# Minibinder design review: a DUF2207 domain-containing protein

The target was a DUF2207 domain-containing protein from Bacteria candidate phyla.

Target sequence: MDPLLLSTHDTGYEQPDGATIAKVLASLDGGRNVQATLGTSDTCYLQATGSVEHGFGLDLQEGSLERRFRTRDRALPLAWVTEAFQRYARADMGWRAEVEWEQERIEVPRESWMNSWWAYVGLMVAVAGAVWAWHAWRAAP

Starting binder: MELSFLTRGEEHFVLTYVDYDGNTYNVLAVKEGDGIKVYVYKNGVEINDFEAEVEKLEKGFHVRVFIPD

This is the structural model for those sequences.
């Protein structure tokens, strides 16, 4: 398990404390600095987008794209978002019940998935097919 | 519009942004070989009208995505 990382448009903070989380979120201005992501991996994180002026939306991904959720309210206030991030950092997920969520469905292009896991599946199928063709060829009249 | 983030390049990473008009953007950074391929979806539909810069870092990637207004 990788250490907890807070990242913005260009900066990462390893194992951020509560004060760092608050400072980073307070710096979000909606220009280039529009998002902060707090998580343990590229697939497990809490993500805030927006600005202090206009409020934030949150996205939560829990290990896979099938478990990705977003808040219906995309104008959450800084104070609430800051507390949510600080609680997330200490594995306190009680804040999730305070807002409404909707599942977000995102499909990764199939070819990218095959570059790692599905390549081995494809090889197995090809080998099985070659074995079947060889047996069929030998059995043909 | 510029959407930027850091990724480790392990499997995939997603940034979701909803603009003030209510359009939902999903920016995907997907592992491809030893690099990153970027996909952008607007309201669930893949778009190609964007520019992406991917900078290799010591332990990951810095991805900058420019989407015209």
């Amino acid at each position: 398990m990788d250490p907890l990382l807070l990242s913005t448009h260009d900066t990462g903070y390893e194992q951020p404390d509560g004060a760092t989380i608050a400072k980073v979120l307070a710096s979000l201005d909606g220009g280039r600095n529009v998002q902060a992501t707090l998580g343990t991996s590229d697939t497990c994180y809490l993500q805030a987008t927006g600005s202090v002026e206009h409020g934030f939306g949150l996205d939560l991904q829990e290990g896979s794209l099938e478990r990705r959720f977003r808040t219906r309210d995309r104008a959450l206030p800084l104070a609430w978002v800051t507390e949510a991030f600080q609680r997330y950092a200490r594995a306190d997920m009680g804040w999730r019940a305070e807002v409404e969520w909707e599942q977000e469905r995102i499909e990764v292009p199939r070819e990218s998935w095959m570059n790692s896991w599905w390549a081995y599946v494809g090889l197995m199928v090809a080998v099985a097919g070659a074995v079947w063709a060889w047996h069929a060829w030998r059995a043909a009249p | 519009m510029e959407l930027s983030f850091l990724t480790r390049g392990e499997e995939h990473f997603v940034l979701t942004y909803v603009d003030y008009d209510g359009n939902t953007y999903n920016v995907l950074a997907v592992k491809e070989g030893d690099g990153i391929k970027v996909y952008v979806y607007k309201n669930g539909v893949e778009i190609n009208d964007f520019e992406a810069e991917v900078e290799k870092l010591e332990k990951g990637f810095h991805v900058r995505v420019f989407i015209p207004d």

All structures and binding effects here were computed and would need confirming by experiment.

## Trial 1: Y17E

Binder Tyr17, on strand 2, rested against target Val34. Its replacement with glutamate made predicted binding far worse, and the starting design remained the parent sequence. Glu17 only grazed target Thr49 and Arg70, while binder strand 1 lost contacts, including Ser4's backbone hydrogen bond to target Gln35. A carboxylate was probably a poor substitute for a ring covering a nonpolar side chain.

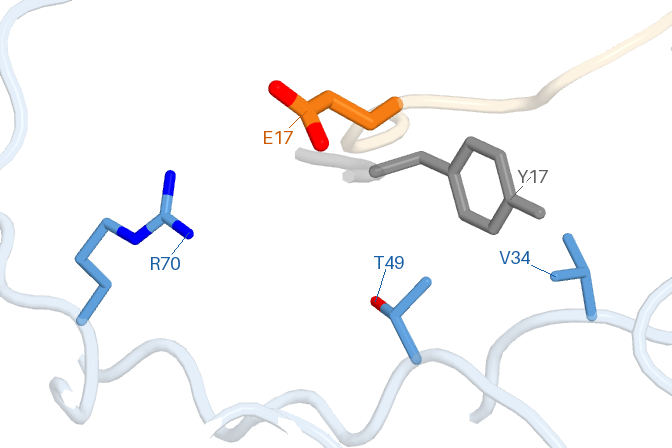
Y17E, with the old side chain gray, the new one orange, and target Val34, Thr49 and Arg70 blue. These views use one predicted model apiece and draw its polar contacts as dashes; the text counts only contacts that most of the models share.

## Trial 2: G35S

Gly35, on binder strand 4, had no stable contact with the target. Bearing G35S, the binder was predicted to bind about as strongly as before, and the replacement was dropped. Serine found no partner either.

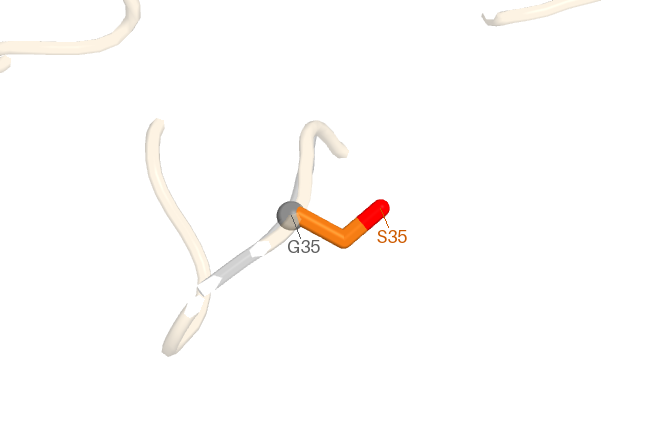
G35S, with no target residue near enough to draw.

## Trial 3: E32D

Glu32, on binder strand 3, made no lasting target contact. According to the structural model, E32D left binding essentially unaffected, and Glu32 stayed. Aspartate kept the charge and likewise engaged nothing.

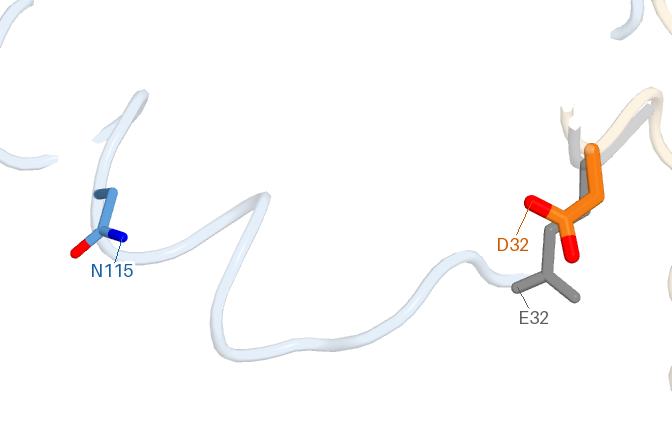
E32D, with target Asn115.

## Trial 4: F13A/E32R

Binder Phe13, on strand 2, lay against target Thr37, Asp42 and Tyr45, while binder Glu32 had no partner. F13A/E32R probably impaired binding, by the model's estimate, and was not kept. Ala13 retained only the Asp42 contact, and binder Leu6 lost target Asp10 and Thr11. The new arginine hydrogen-bonded to the backbone of target Pro109 and met Glu111. Lost aromatic packing was the likelier cause, although F13A was never tried alone.

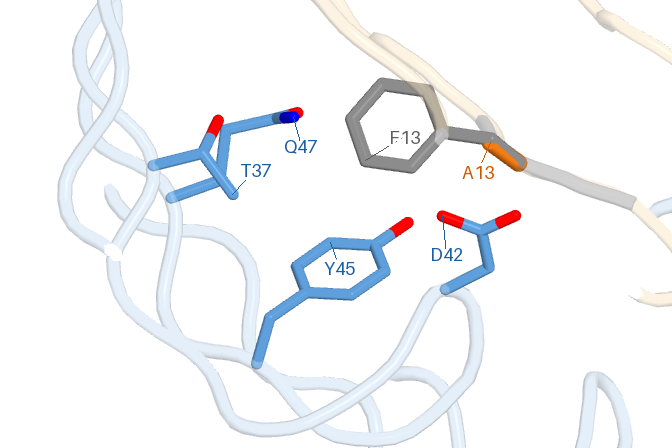
F13A, with target Thr37, Asp42, Tyr45 and Gln47.

## Trial 5: E32R/E46R

Neither binder Glu32 nor Glu46, in a loop, touched the target consistently. The E32R/E46R variant showed better predicted binding and became the parent sequence. Binder Arg32 hydrogen-bonded to the backbone of target Pro109, which binder Arg46 brushed. Exchanging acids for long, positive side chains may have suited a target stretch containing Glu107 and Glu111, but neither replacement could be credited alone.

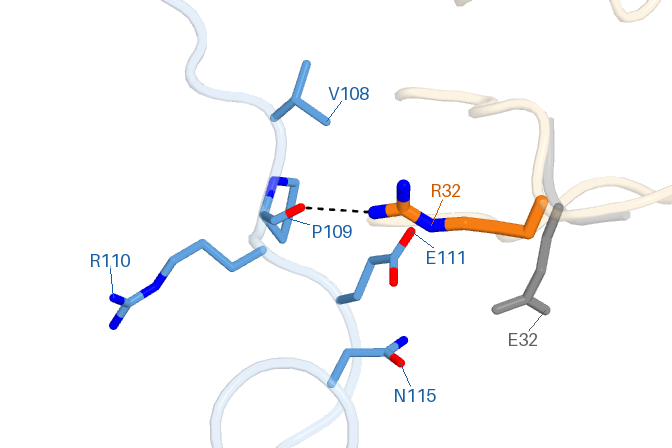
E32R, with target Val108, Pro109, Arg110, Glu111 and Asn115.

## Trial 6: G9A/L28Q

Binder Gly9, in a loop, made a backbone hydrogen bond to target Asp42, and Leu28, on strand 3, leaned on target Val108. If tested, G9A/L28Q would be expected to fall behind the parent sequence, which was retained. Ala9 kept the bond and Gln28 gained one to the backbone of target Glu107, but binder Asn26 and Val30 lost their packing against target Ile106 and Val108. A polar bond perhaps could not repay the lost nonpolar contact, though alanine may also have strained the loop.

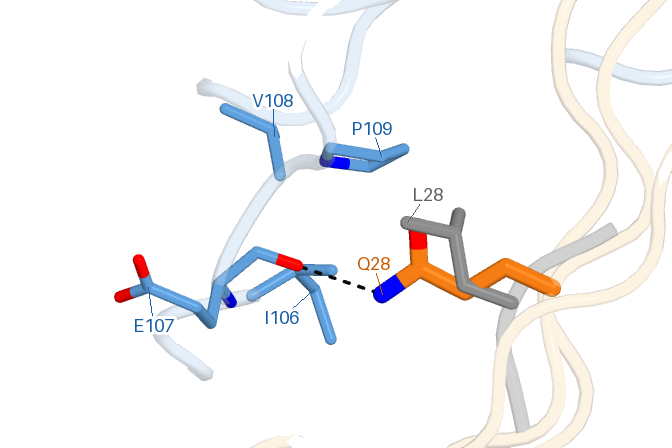
L28Q, with target Ile106, Glu107, Val108 and Pro109.

## Trial 7: E2W/G9R

Binder Glu2, on strand 1, formed a salt bridge with target Arg32, while Gly9 bonded to target Asp42. The computed consequence of E2W/G9R was weaker binding, and the pair was discarded. Trp2 found no steady partner, and Arg9 only skimmed Asp42. Losing either the salt bridge or the backbone bond could have accounted for the decline.

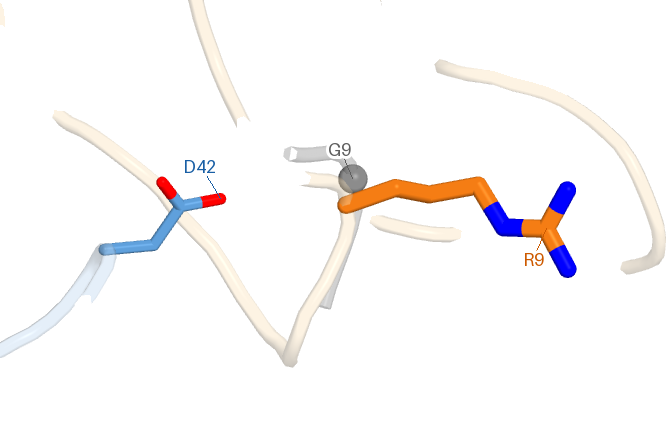
G9R, with target Asp42.

## Trial 8: D69Q

Asp69, at the binder's C-terminus, had no persistent target contact. With D69Q, the binder was predicted to bind more strongly, and this became the parent sequence. Gln69 made no steady contact either, so the contacts did not explain the gain.

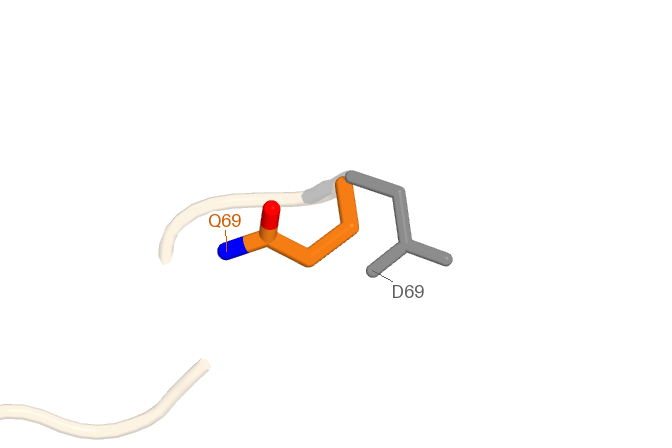
D69Q, with no target residue close enough to show.

## Trial 9: R46H

In the parent sequence, loop residue Arg46 lay against target Pro109. In the model, R46H left binding about the same, and arginine stayed. His46 lost that contact while binder Leu28 picked up target Ile106, suggesting that Arg46's packing was dispensable.

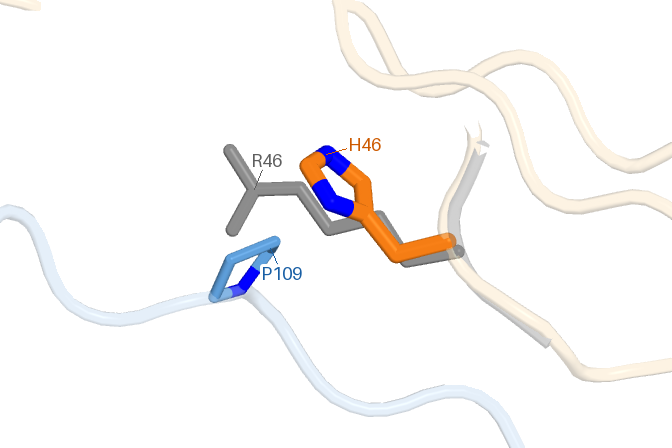
R46H, with target Pro109.

## Trial 10: H12Y/R32D

Binder His12, on strand 2, touched target Thr43 and Leu65; binder Arg32 bonded to target Pro109's backbone and formed a salt bridge with Glu111. H12Y/R32D probably made little difference to binding, as modelled, and was not adopted. Tyr12 kept its neighbours and added a hydrogen bond to Leu65's backbone. Asp32 disengaged, but binder Arg46 took over the Glu111 bridge, so gains may have offset losses.

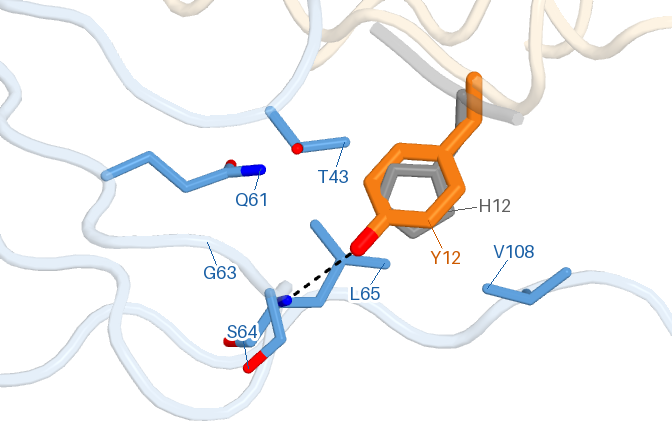
H12Y, with target Thr43, Gln61, Leu65 and Val108.

## Trial 11: R32K

Binder Arg32, engaging target Pro109 and Glu111, was changed to lysine. The R32K variant showed essentially unchanged predicted binding, and arginine was retained. Lys32 kept the salt bridge without the bond to Pro109's backbone, implying that this bond added little.

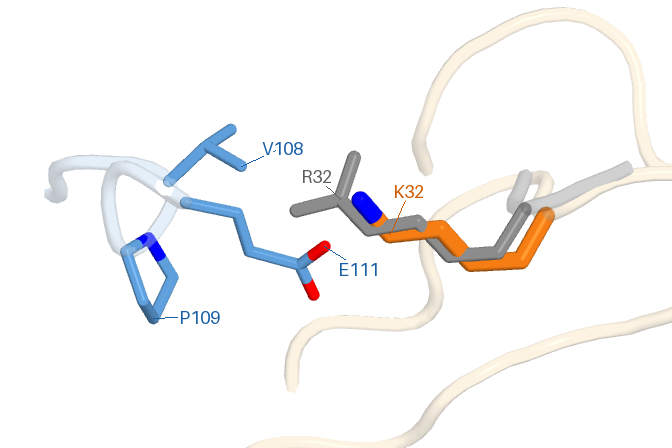
R32K, with target Val108, Pro109 and Glu111.

## Trial 12: Y20R/G35S

Tyr20, in a binder loop, packed against and hydrogen-bonded to target His54; binder Gly35 had no partner. In a test, Y20R/G35S would be expected to finish level with the parent sequence, which stayed. Arg20 scarcely reached His54 and Ser35 engaged nothing, so the tyrosine contact seemed to contribute little.

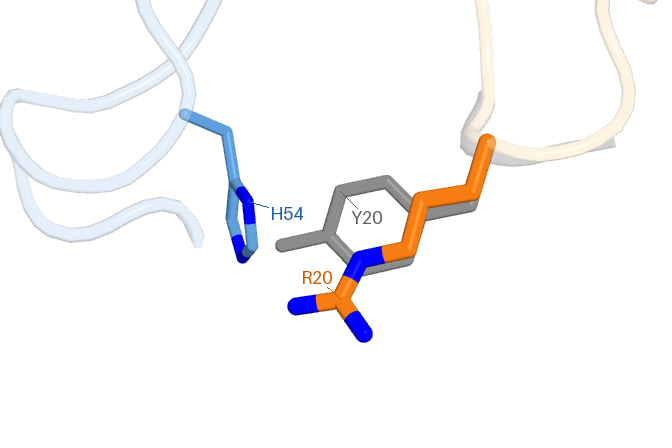
Y20R, with target His54.

## Trial 13: L6Q/H12N

Binder Leu6, on strand 1, covered target Ser7, Asp10 and Thr11, while binder His12 met target Thr43 and Leu65. For L6Q/H12N, the prediction was that binding held; neither replacement was carried forward. Both new side chains made only glancing contacts. New hydrogen bonds may have compensated, from binder Arg8 to the backbone of target Pro3 and Gly39, and from binder Glu11's backbone to target Asp42.

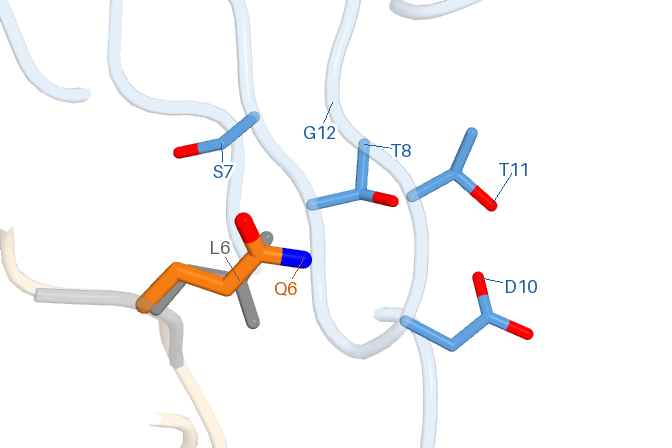
L6Q, with target Ser7, Thr8, Asp10, Thr11 and Gly12.

## Trial 14: F5E/R32Q

Binder Phe5, on strand 1, lightly touched target Thr8, His9 and Gln35, while binder Arg32 held target Pro109 and Glu111. Carrying F5E/R32Q, the binder was predicted to bind far less strongly, and the pair was dropped. Glu5 hydrogen-bonded to target Ser7 and Gln35, whereas Gln32 lost both partners and merely brushed target Ser112. Since losing binder Arg32 had been tolerated alongside H12Y, suspicion fell on F5E, though it was not isolated.

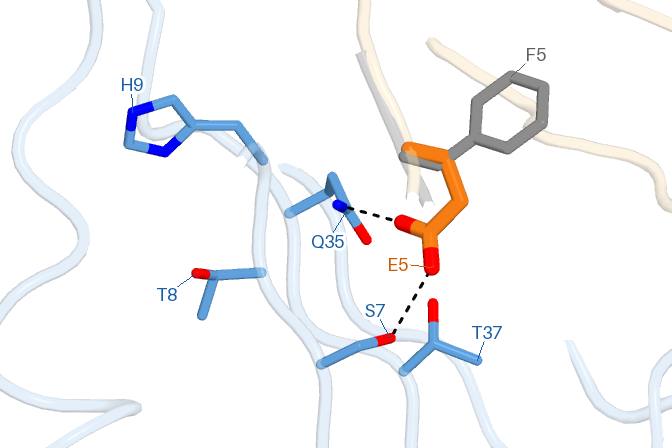
F5E, with target Ser7, Thr8, His9, Gln35 and Thr37.

## Trial 15: F5H/Y17F

Binder Phe5 grazed target Thr8, His9 and Gln35, and binder Tyr17 sat against target Val34. According to the model, F5H/Y17F greatly decreased binding, and the parent sequence stood. The variant could not be placed reliably on the target, so no contacts could explain the result. Either the more polar ring at position 5 or the missing hydroxyl at 17 might have mattered.

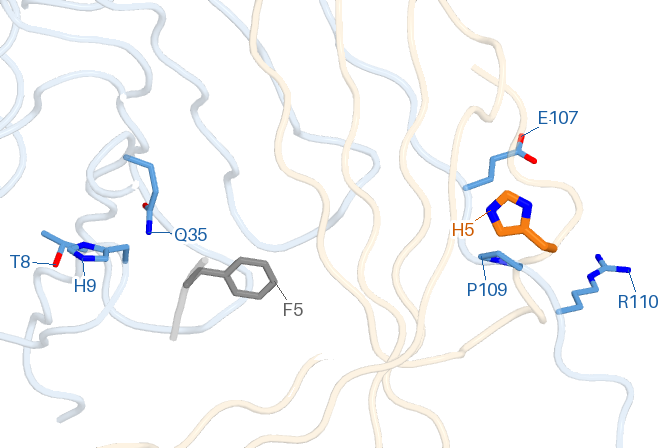
F5H, overlaid on the earlier design's pose, with target residues including Thr8, His9 and Gln35.

## Trial 16: E11D/T24A

Binder Glu11, in a loop, just reached target Thr43, and Thr24, on strand 3, hydrogen-bonded to target Arg70. E11D/T24A probably improved binding, as computed, and both replacements were kept. Asp11 settled against Thr43, while Ala24 gave up the Arg70 bond. Elsewhere, binder Ser4 and His12 gained hydrogen bonds to target His9's backbone and Gln61, respectively, and binder Val18 met target Arg74. The smaller side chains may together have allowed a closer fit.

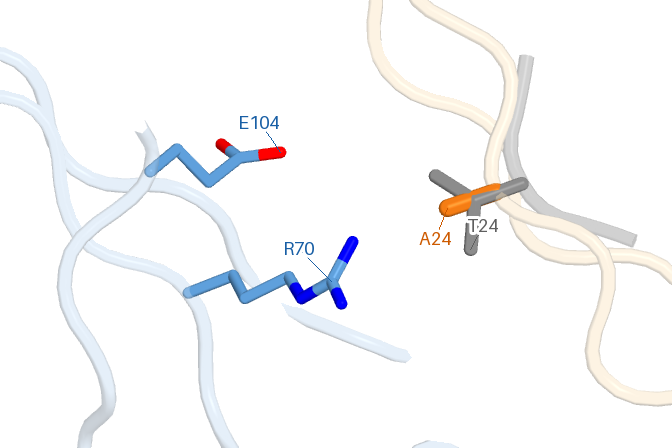
T24A, with target Arg70 and Glu104.

## E11D/T24A/E32R/E46R/D69Q

The best design carried these five replacements. Its predicted binding was far better than the starting design's, and its interface was modelled with confidence.

Final binder: MELSFLTRGEDHFVLTYVDYDGNAYNVLAVKRGDGIKVYVYKNGVRINDFEAEVEKLEKGFHVRVFIPQ

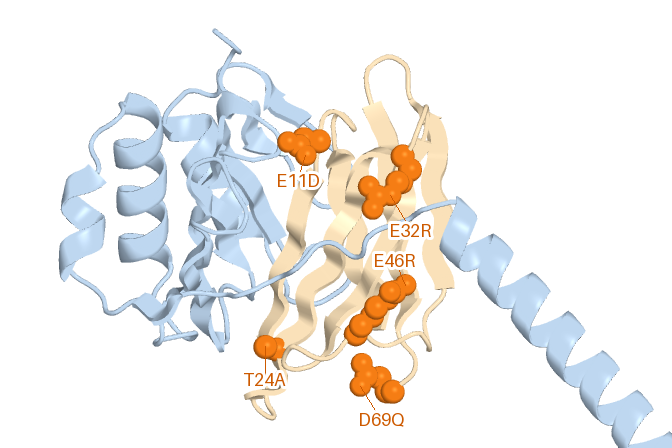
The final complex, with the target pale blue, the binder pale orange and side chains that differ from the start as orange spheres.

The predictions favored a binder whose strand 2 paired with the target, through backbone bonds from Val14 and Thr16 to target Tyr45, Gln47 and Thr49. Thr16 also offered a small hydroxyl side chain to target Asp59, Arg68 and Glu104, though neither binder position was varied. The aromatic binder residues Phe5, Phe13 and Tyr17 were best preserved: every variant altering one fared worse, although only Y17E was tried alone.

Around this core, the models favored nonpolar binder Leu28 and Val30 against target Val108, Gly9 beside target Asp42, and Glu2 near target Arg32. They also favored a positive side chain at binder position 32 or 46, within reach of target Glu111, and the smaller Asp11 and Ala24 together. These preferences rested largely on paired replacements, while Gln69 helped alone for no visible reason. Binder positions 6, 12, 20 and 35 tolerated the changes tried. The predictions argued against acids at 5 or 17, enlarging Gly9, and trading nonpolar packing at 28 for a hydrogen bond.